Mutations at the interface of an antibody Fv with a Morganella ANR family regulator

The target is an ANR family transcriptional regulator from Morganella: MSFKNVATNAAQAERDGHYKEAGRLWMEASFVAKKTENQRWVKCRAEFCAKAAGGRYVPVVSGAV

The starting Fv, with heavy (HC) and light (LC) chains each numbered sequentially, is: VH: EVQLVESGGGLVQPGGSLRLSCAASGYTSGFSLMNWVRQAPGKGLEWVGWIKPKDGGTTYAADFKRRFTFSLDTSKSTAYLQMNSLRAEDTAVYYCAKFSLDEDDVLSMAWVWGQGTLVTVSS VL: DIQLTQSPSSLSASVGDRVTITCSASQDILKWLNWYQQKPGKAPKVLIYFANRLQSGVPSRFSGSGSGTDFTLTISSLQPEDFATYYCQQLYSSSWTFGQGTKVEIK

In silico complex, binder last:
């Protein structure tokens, strides 16, 4: 599955609030990404989803997504 | 529990070819990458690359991209490393190592290493 | 490629000593760094993943710290079975790399 497909699925799961699934998909995407700029932001999404899946993180949406 | 067994190592002449096998047994699910890592005698670890079992996707370290090829036989749960145009500096223990993501902890990673197989490239 | 430089390359220590090994990355890798232990004739064994998370079954005397470019592996009280070579590895980029290794010997 290509990076674009995995990242699209990760983003959808995150929008749906399925943070454990989204985090796993972001992790997968991070290991198949080729471009440097994709590496950092995908890894940041995985870390965010890990915190949100733990139930202790309240997302602050600035509208800058 | 996943177990990995490498085979196919041995003595080969410079310029020759050799195919290593990594047979996997036990439970496998979710995202994983089958890695090859080598270690020359008395030296450190060197990442060769990985193959993704689910779809055959590959990534190679730049030094190996031209001479080394990964493949799979999913019916035998076996990954292969084809090495061509071998040189003396390719003498090393070759490990396969399975990287997997944990289903219960997003950031948790699991590694299983094989025992390694020795490749000696010498006249 | 991201270069990892370990320090020291080797050290001698006594049982019970606190041992500290560093790993410096040539660029920011966040916390995407693992530590491995390798004994002679054996495959490497992961000790620490994601900079500071202890692998299951690894003794609590091992700990990891750091983020960005500077990382540390600490053994709080060295034991006889801790003779080994230790490697750091970055998993941040698509081209994974290892440090050159640190050999720990008993005096």
């Amino acid at each position: 599955m290509s990076f674009k497909n995995v990242a699209t699925n990760a983003a959808q799961a995150e929008r749906d609030g399925h943070y454990k699934e989204a985090g796993r998909l972001w992790m997968e995407a991070s290991f198949v990404a080729k471009k440097t700029e994709n590496q950092r932001w995908v890894k940041c999404r995985a870390e965010f989803c890990a915190k949100a899946a733990g139930g202790r993180y309240v997302p602050v949406v600035s509208g800058a997504v | 529990e996943v177990q990995l067994v490498e085979s196919g190592g041995g003595l080969v002449q410079p310029g020759g070819s050799l195919r290593l096998s990594c047979a996997a047994s036990g439970y496998t699910s979710g995202f994983s990458l089958m890695n090859w890592v080598r270690q020359a005698p008395g030296k450190g670890l060197e990442w060769v690359g990985w193959i993704k079992p689910k779809d055959g996707g590959t990534t190679y370290a730049a030094d190996f991209k031209r001479r080394f090829t990964f493949s799979l036989d999913t019916s035998k749960s076996t990954a292969y490393l084809q090495m061509n145009s071998l040189r003396a500096e390719d003498t090393a223990v070759y490990y396969c190592a399975k990287f997997s993501l944990d289903e219960d902890d997003v950031l948790s990673m699991a590694w299983v290493w094989g025992q390694g197989t020795l490749v000696t490239v010498s006249s | 490629d991201i270069q990892l430089t370990q320090s020291p390359s080797s050290l001698s220590a006594s049982v019970g000593d606190r041992v500290t090994i560093t790993c410096s990355a040539s660029q920011d890798i966040l916390k995407w760094l693992n530590w491995y232990q390798q004994k002679p004739g054996k495959a490497p064994k992961v000790l620490i993943y994601f900079a500071n998370r202890l692998q299951s079954g690894v003794p609590s005397r091992f700990s990891g710290s750091g983020s960005g470019t500077d990382f540390t592996l600490t053994i709080s009280s060295l034991q006889p079975e801790d003779f080994a070579t230790y490697y750091c590895q970055q998993l941040y980029s698509s081209s994974w790399t290892f440090g050159q290794g640190t050999k720990v010997e008993i005096k």

All structures and binding outcomes described here are computational predictions, and none comes from an experiment.

1. The first mutant is HC Leu107Val + LC Ser94Arg. HC Leu107 rests on target Met27 and Ala50, while LC Ser94 grazes Ala33, Lys34 and Gln39 (residues without a chain label are always the target's). Predicted affinity is lower than for the starting design, which is kept. The valine only brushes Ala50, the arginine makes glancing contacts, and HC hydrogen bonds to Met1 and Lys34 disappear. Shortening the leucine may leave Met27 poorly covered.

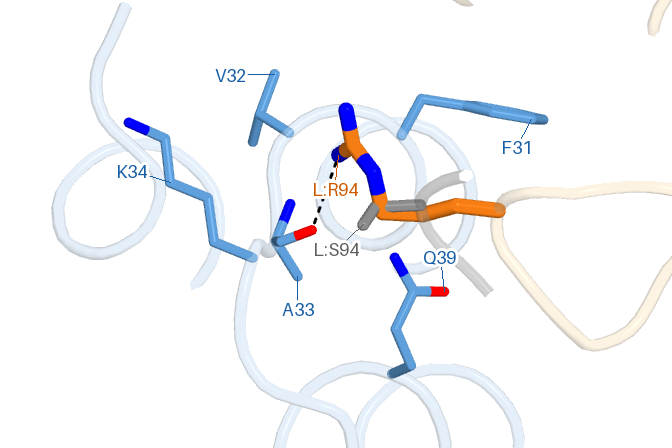
LC Ser94Arg near target Phe31, Ala33 and Gln39, with the old side chain gray, the new one orange and target residues blue. Only one of the repeated predictions is pictured each time, with dashes for its possible hydrogen bonds; the text counts only contacts that most of the models share.

2. In HC Leu33Phe + LC Tyr92Arg, the original leucine lightly touches Phe31, and the tyrosine lies against Arg40 and Lys43, with a backbone hydrogen bond to the latter. The predicted effect is negative. The phenylalanine packs against Phe31 and Val32 and the arginine hydrogen-bonds to Gln39, but the binder shifts, losing the Arg40 packing and the bond to Lys43. A positive side chain probably suits these basic neighbours poorly.

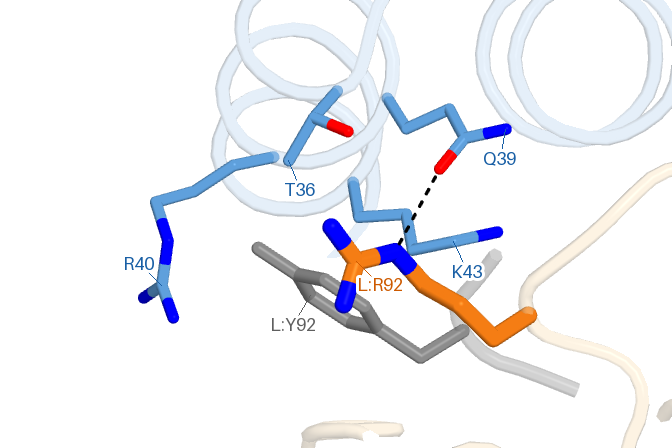
LC Tyr92Arg beside target Gln39, Arg40 and Lys43.

3. HC Val106Ile + LC Ser94Ile alters a valine seated on Lys20, Gly23 and Ala50, and the serine that skims Ala33, Lys34 and Gln39. Predicted affinity is essentially unchanged, so the starting design stays. HC Ile106 also reaches Arg24, while LC Ile94 remains peripheral. The valine's site seems to accept a little more bulk without evident benefit.

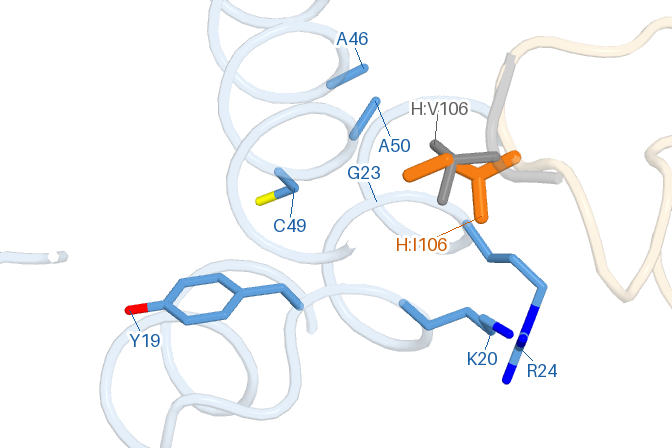
HC Val106Ile among target Lys20, Gly23, Arg24 and Ala50.

4. HC Asp102Tyr + HC Leu107Pro replaces an aspartate that just reaches Arg24 and the leucine on Met27 and Ala50. This mutant has lower predicted affinity. Proline keeps the leucine's partners and tyrosine finds Val60, but the binder moves and its hydrogen bonds to Met1 and Lys34 break. Proline's constrained backbone or the bulky tyrosine may reshape CDR-H3.

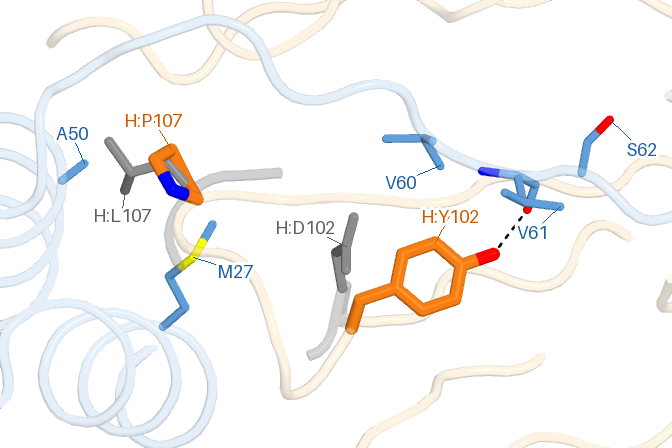
HC Asp102Tyr + HC Leu107Pro with target Met27, Ala50 and Val60.

5. HC Leu101Arg + LC Ser93Gly removes a leucine packed against Met27 and Glu28 and a serine in faint contact with Gln39. The predicted effect is positive, and both mutations are carried forward. The arginine has no stable partner, and the glycine still grazes Gln39. HC Phe31 leaves Val32 and gains Arg24 and Met27, and HC Leu33 settles on target Phe31, although hydrogen bonds to Lys34 and Arg24 are lost. Repacking by neighbours may explain the gain, which cannot be assigned to either mutation.

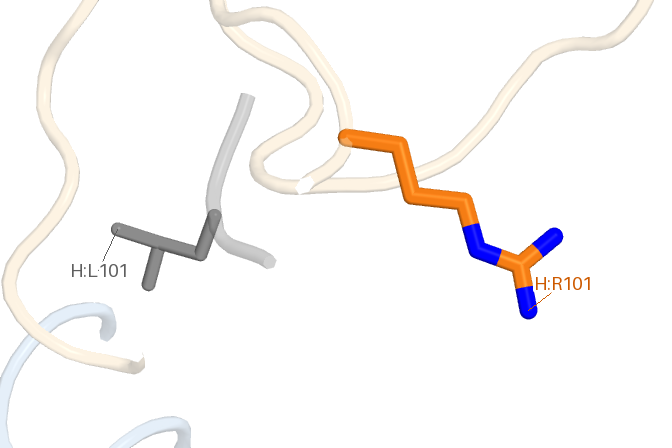
HC Leu101Arg, with the earlier binder superimposed on the new pose.

6. LC Trp32His + LC Tyr92Lys changes two aromatic residues. The tryptophan lies on Met27 and Lys43 and hydrogen-bonds to Glu47, while the tyrosine covers Arg40 and Lys43. Predicted affinity is far lower than for the best design so far. The binder cannot be placed reliably, so its new contacts are unknown. Plausibly, histidine buries too little surface and lysine is repelled by the basic patch.

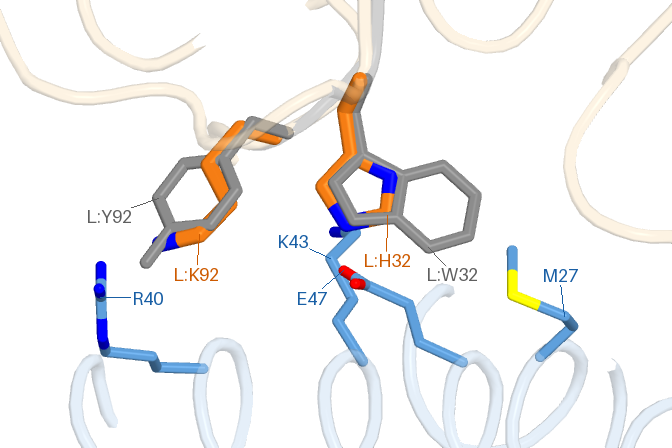
LC Trp32His + LC Tyr92Lys overlaid on the earlier pose, with target Met27, Arg40, Lys43 and Glu47.

7. In HC Phe31Leu + HC Trp50Gly, the outgoing phenylalanine spans target Arg24, Met27, Glu28 and Phe31, the last of which the tryptophan also brushes. The pair has a negative predicted effect. Neither replacement holds a lasting contact, suggesting that these smaller side chains cannot reach across to the target helix as the rings do.

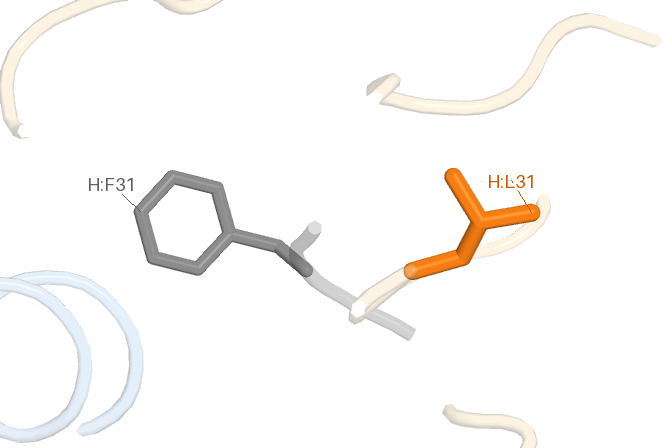
HC Phe31Leu, with the earlier binder superimposed on the new pose.

8. HC Phe31Asp + HC Val106Arg exchanges the same phenylalanine, along with the valine that now rests on Lys20 and Ala50. The predicted effect is strongly negative. No dependable model of the complex emerges. Both mutations put charge into nonpolar contacts, and repulsion is possible, since the aspartate would lie near Glu28 and the arginine near Lys20.

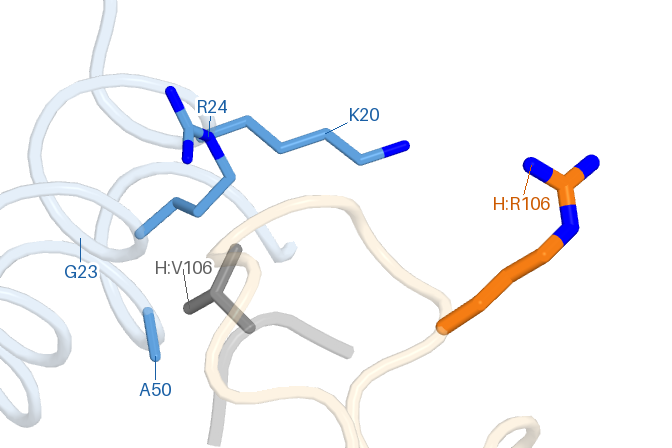
HC Val106Arg overlaid on the earlier pose, with target Lys20, Arg24 and Ala50.

9. HC Leu107Ile + LC Tyr92Thr affects the leucine, here against Ala46, Glu47 and Ala50, and the tyrosine on Arg40 and Lys43. Predicted affinity comes out lower. Isoleucine retains the leucine's contacts and adds Met27, whereas threonine preserves only the backbone hydrogen bond to Lys43. Loss of the aromatic packing is therefore the likelier cause.

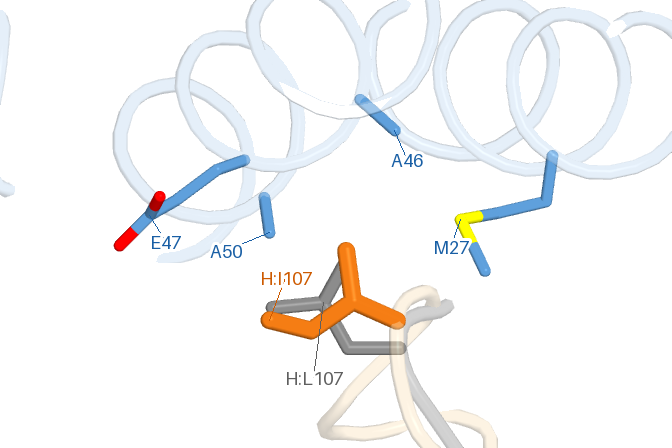
HC Leu107Ile against target Met27, Ala46, Glu47 and Ala50.

10. HC Gly30Tyr + LC Tyr92Trp replaces a glycine that scarcely meets Glu28 and, again, the tyrosine on Arg40 and Lys43. Predicted affinity is higher, making this the best design so far. In a shifted pose, HC Tyr30 packs against Arg24, and LC Trp92 keeps the old interactions while extending to Gln39. HC Trp50 gains Val32 and LC Trp32 gains Phe31, though some HC packing is lost. A broad ring probably suits the aliphatic stems of Arg40 and Lys43, but HC Tyr30 may also contribute.

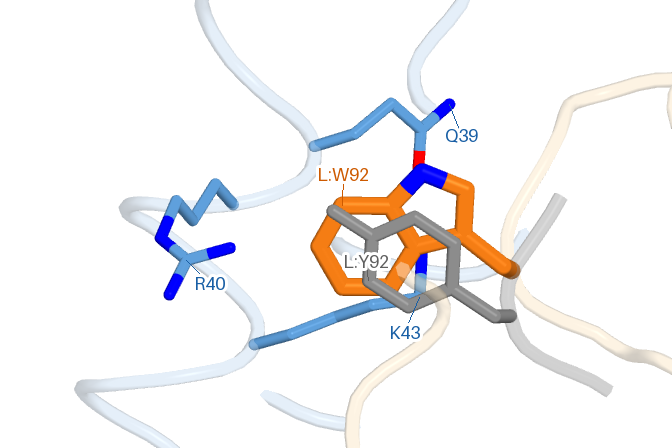
LC Tyr92Trp beside target Gln39, Arg40 and Lys43.

11. In HC Gly57Asp + HC Asp104Asn, the glycine has no regular partner and the original aspartate only skims Arg24. The predicted effect is positive, and the pair is retained. HC Asp57 forms a salt bridge with Lys34, and HC Thr58 gains a backbone hydrogen bond to the same lysine, while the asparagine stays marginal. Anchoring this target loop is the most plausible explanation, although neither mutation is tested alone.

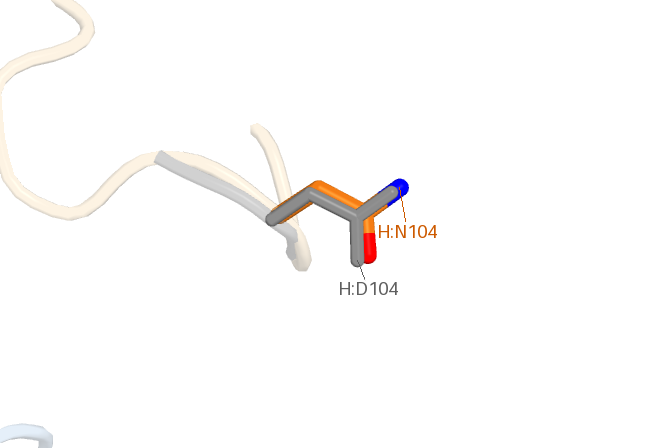
The side chains exchanged in HC Asp104Asn.

12. LC Leu30Trp + LC Gly93Tyr enlarges a leucine in light contact with Arg40, Cys44 and Glu47 and a glycine that grazes Gln39. Predicted affinity is much lower than for the best design so far. The tryptophan hardly engages the target, while the tyrosine packs against Thr36 and Gln39. These contacts do not explain so large a loss.

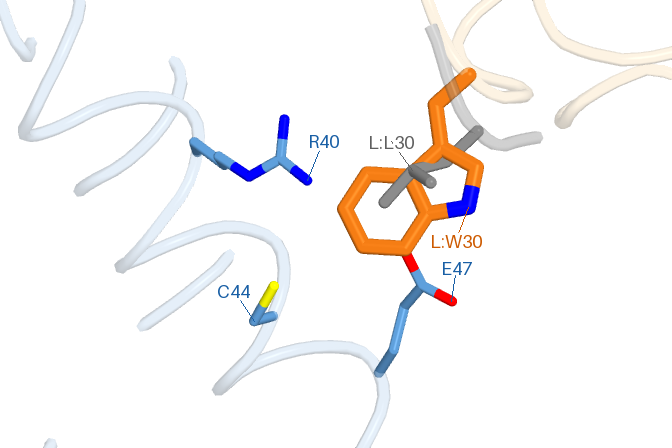
LC Leu30Trp near target Arg40, Cys44 and Glu47.

13. HC Asp55Tyr + HC Thr58Tyr alters CDR-H2, where the aspartate hydrogen-bonds to the backbone of Met1 and the threonine makes a backbone hydrogen bond to Lys34. A large negative effect is predicted. HC Tyr55 merely packs against Met1, HC Tyr58 finds no steady partner, and the HC Asp57 salt bridge is lost. The rings appear to disrupt a polar network built from small residues.

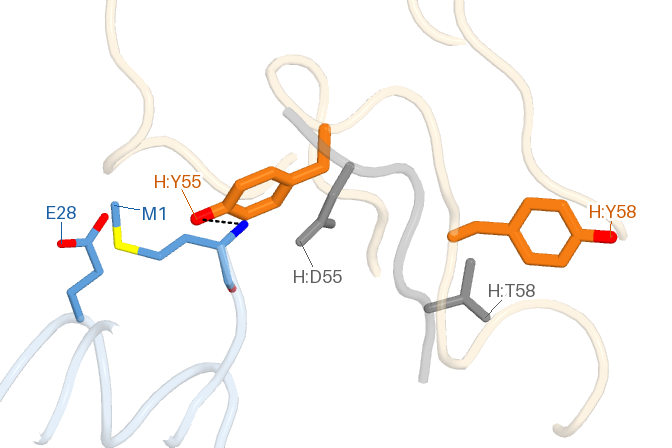
HC Asp55Tyr + HC Thr58Tyr with target Met1 and Glu28.

14. HC Thr58Asp + HC Leu107Lys replaces the threonine bonded to Lys34 and the leucine lying on Met27 and Ala50. The mutant's predicted affinity is far lower. Its position on the target is too uncertain to assign contacts. Burying a lysine on a nonpolar patch is probably costly, and another acid beside HC Asp57 could also disturb CDR-H2.

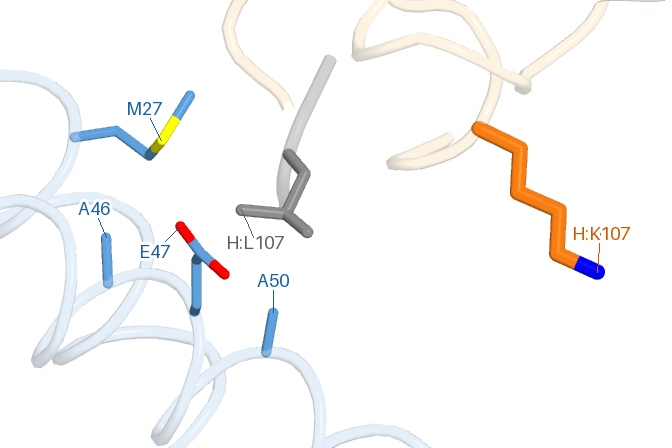
HC Leu107Lys overlaid on the earlier pose, with target Met27, Glu47 and Ala50.

15. In HC Val106Phe + LC Leu30Gln, the valine sits among Lys20, Gly23, Arg24 and Ala50, and the leucine brushes Arg40, Cys44 and Glu47. The predicted effect is sharply negative. Phenylalanine additionally reaches Ala46 and Cys49, and glutamine remains peripheral. However, the binder shifts, losing the salt bridge from HC Lys52 to Glu28 and the backbone bond to Lys34. The ring may be too large for a site that tolerates isoleucine.

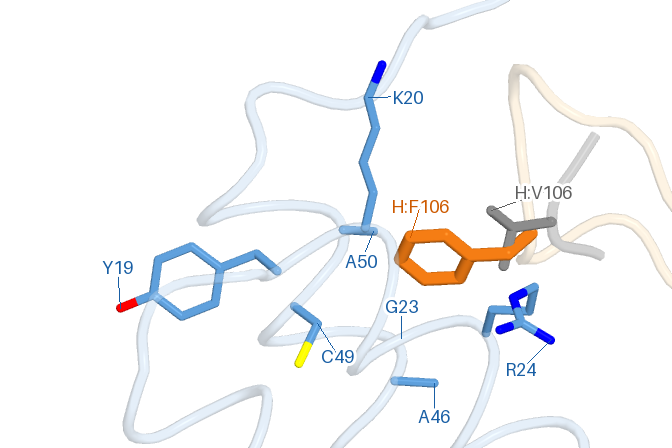
HC Val106Phe among target Lys20, Gly23, Arg24, Ala46, Cys49 and Ala50.

16. HC Phe31Leu + HC Phe99Asp removes two rings that both meet target Phe31, the first also touching Glu28. Much lower affinity is predicted. No trustworthy binding geometry is found, but the likely cause is a thinner aromatic enclosure around target Phe31, with a carboxylate now beside its nonpolar ring.

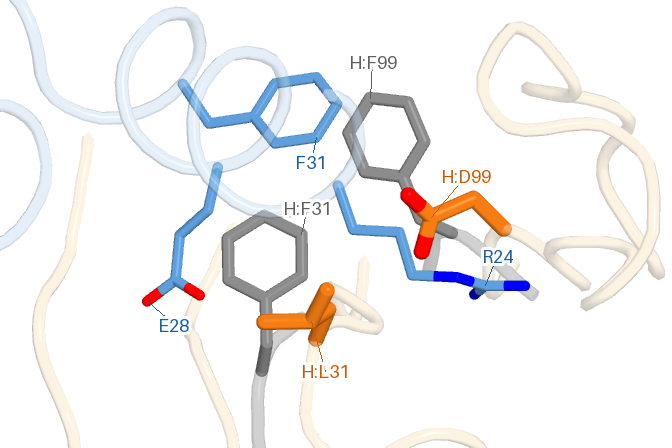
HC Phe31Leu + HC Phe99Asp with target Arg24, Glu28 and Phe31.

17. LC Leu91Phe + LC Trp96Ser changes a leucine that lightly contacts Phe31 and Lys43 and a tryptophan packed against Phe31. Predicted affinity is far lower. The phenylalanine makes a backbone hydrogen bond to Lys43, but the serine holds no contact, HC Leu107 leaves Met27 and HC Thr58 releases Lys34. The new ring apparently cannot replace the tryptophan's cover of target Phe31.

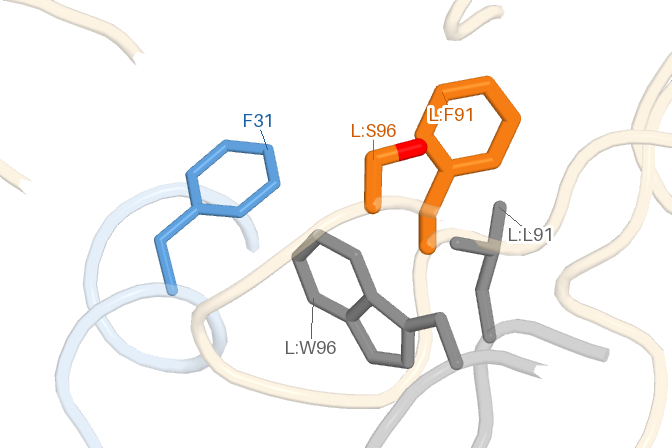
LC Leu91Phe + LC Trp96Ser around target Phe31.

The best design overall is mutant 11, whose predicted affinity is far higher than that of the starting Fv and whose interface is modelled with confidence. It carries HC Gly30Tyr + HC Gly57Asp + HC Leu101Arg + HC Asp104Asn + LC Tyr92Trp + LC Ser93Gly.

Its sequence is: VH: EVQLVESGGGLVQPGGSLRLSCAASGYTSYFSLMNWVRQAPGKGLEWVGWIKPKDGDTTYAADFKRRFTFSLDTSKSTAYLQMNSLRAEDTAVYYCAKFSRDENDVLSMAWVWGQGTLVTVSS VL: DIQLTQSPSSLSASVGDRVTITCSASQDILKWLNWYQQKPGKAPKVLIYFANRLQSGVPSRFSGSGSGTDFTLTISSLQPEDFATYYCQQLWGSSWTFGQGTKVEIK

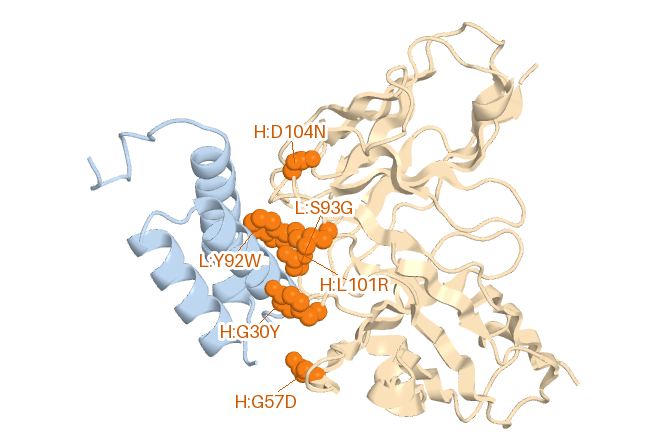
The final complex, with the target pale blue, the binder pale orange and side chains that differ from the start as orange spheres.

The predictions favor a binder that surrounds target Phe31 with aromatic and other nonpolar side chains, here HC Phe31, HC Leu33, HC Phe99, HC Met109, LC Trp32 and LC Trp96. On the helix bearing Arg40 and Lys43, they favor a large uncharged ring at LC position 92, with LC Trp32 and LC Phe50 engaging Glu47. The surface around Gly23, Met27 and Ala50 suits moderate aliphatic residues: valine or isoleucine at HC position 106, and leucine at HC position 107. Polar contacts complete the interface, with HC Asp57 and HC Thr58 holding Lys34, HC Asp55 bonding to Met1, HC Lys52 pairing with Glu28 and HC Glu103 with Arg24.

Because the mutations come in pairs, preferences at single positions remain inferences. With that reservation, the predictions disfavor shrinking the interface aromatics, placing charge in the nonpolar contacts, and setting a basic residue against Arg40 and Lys43. They also disfavor bulky rings at HC positions 55, 58 and 106 or LC positions 30 and 93, even where such a ring touches more of the target.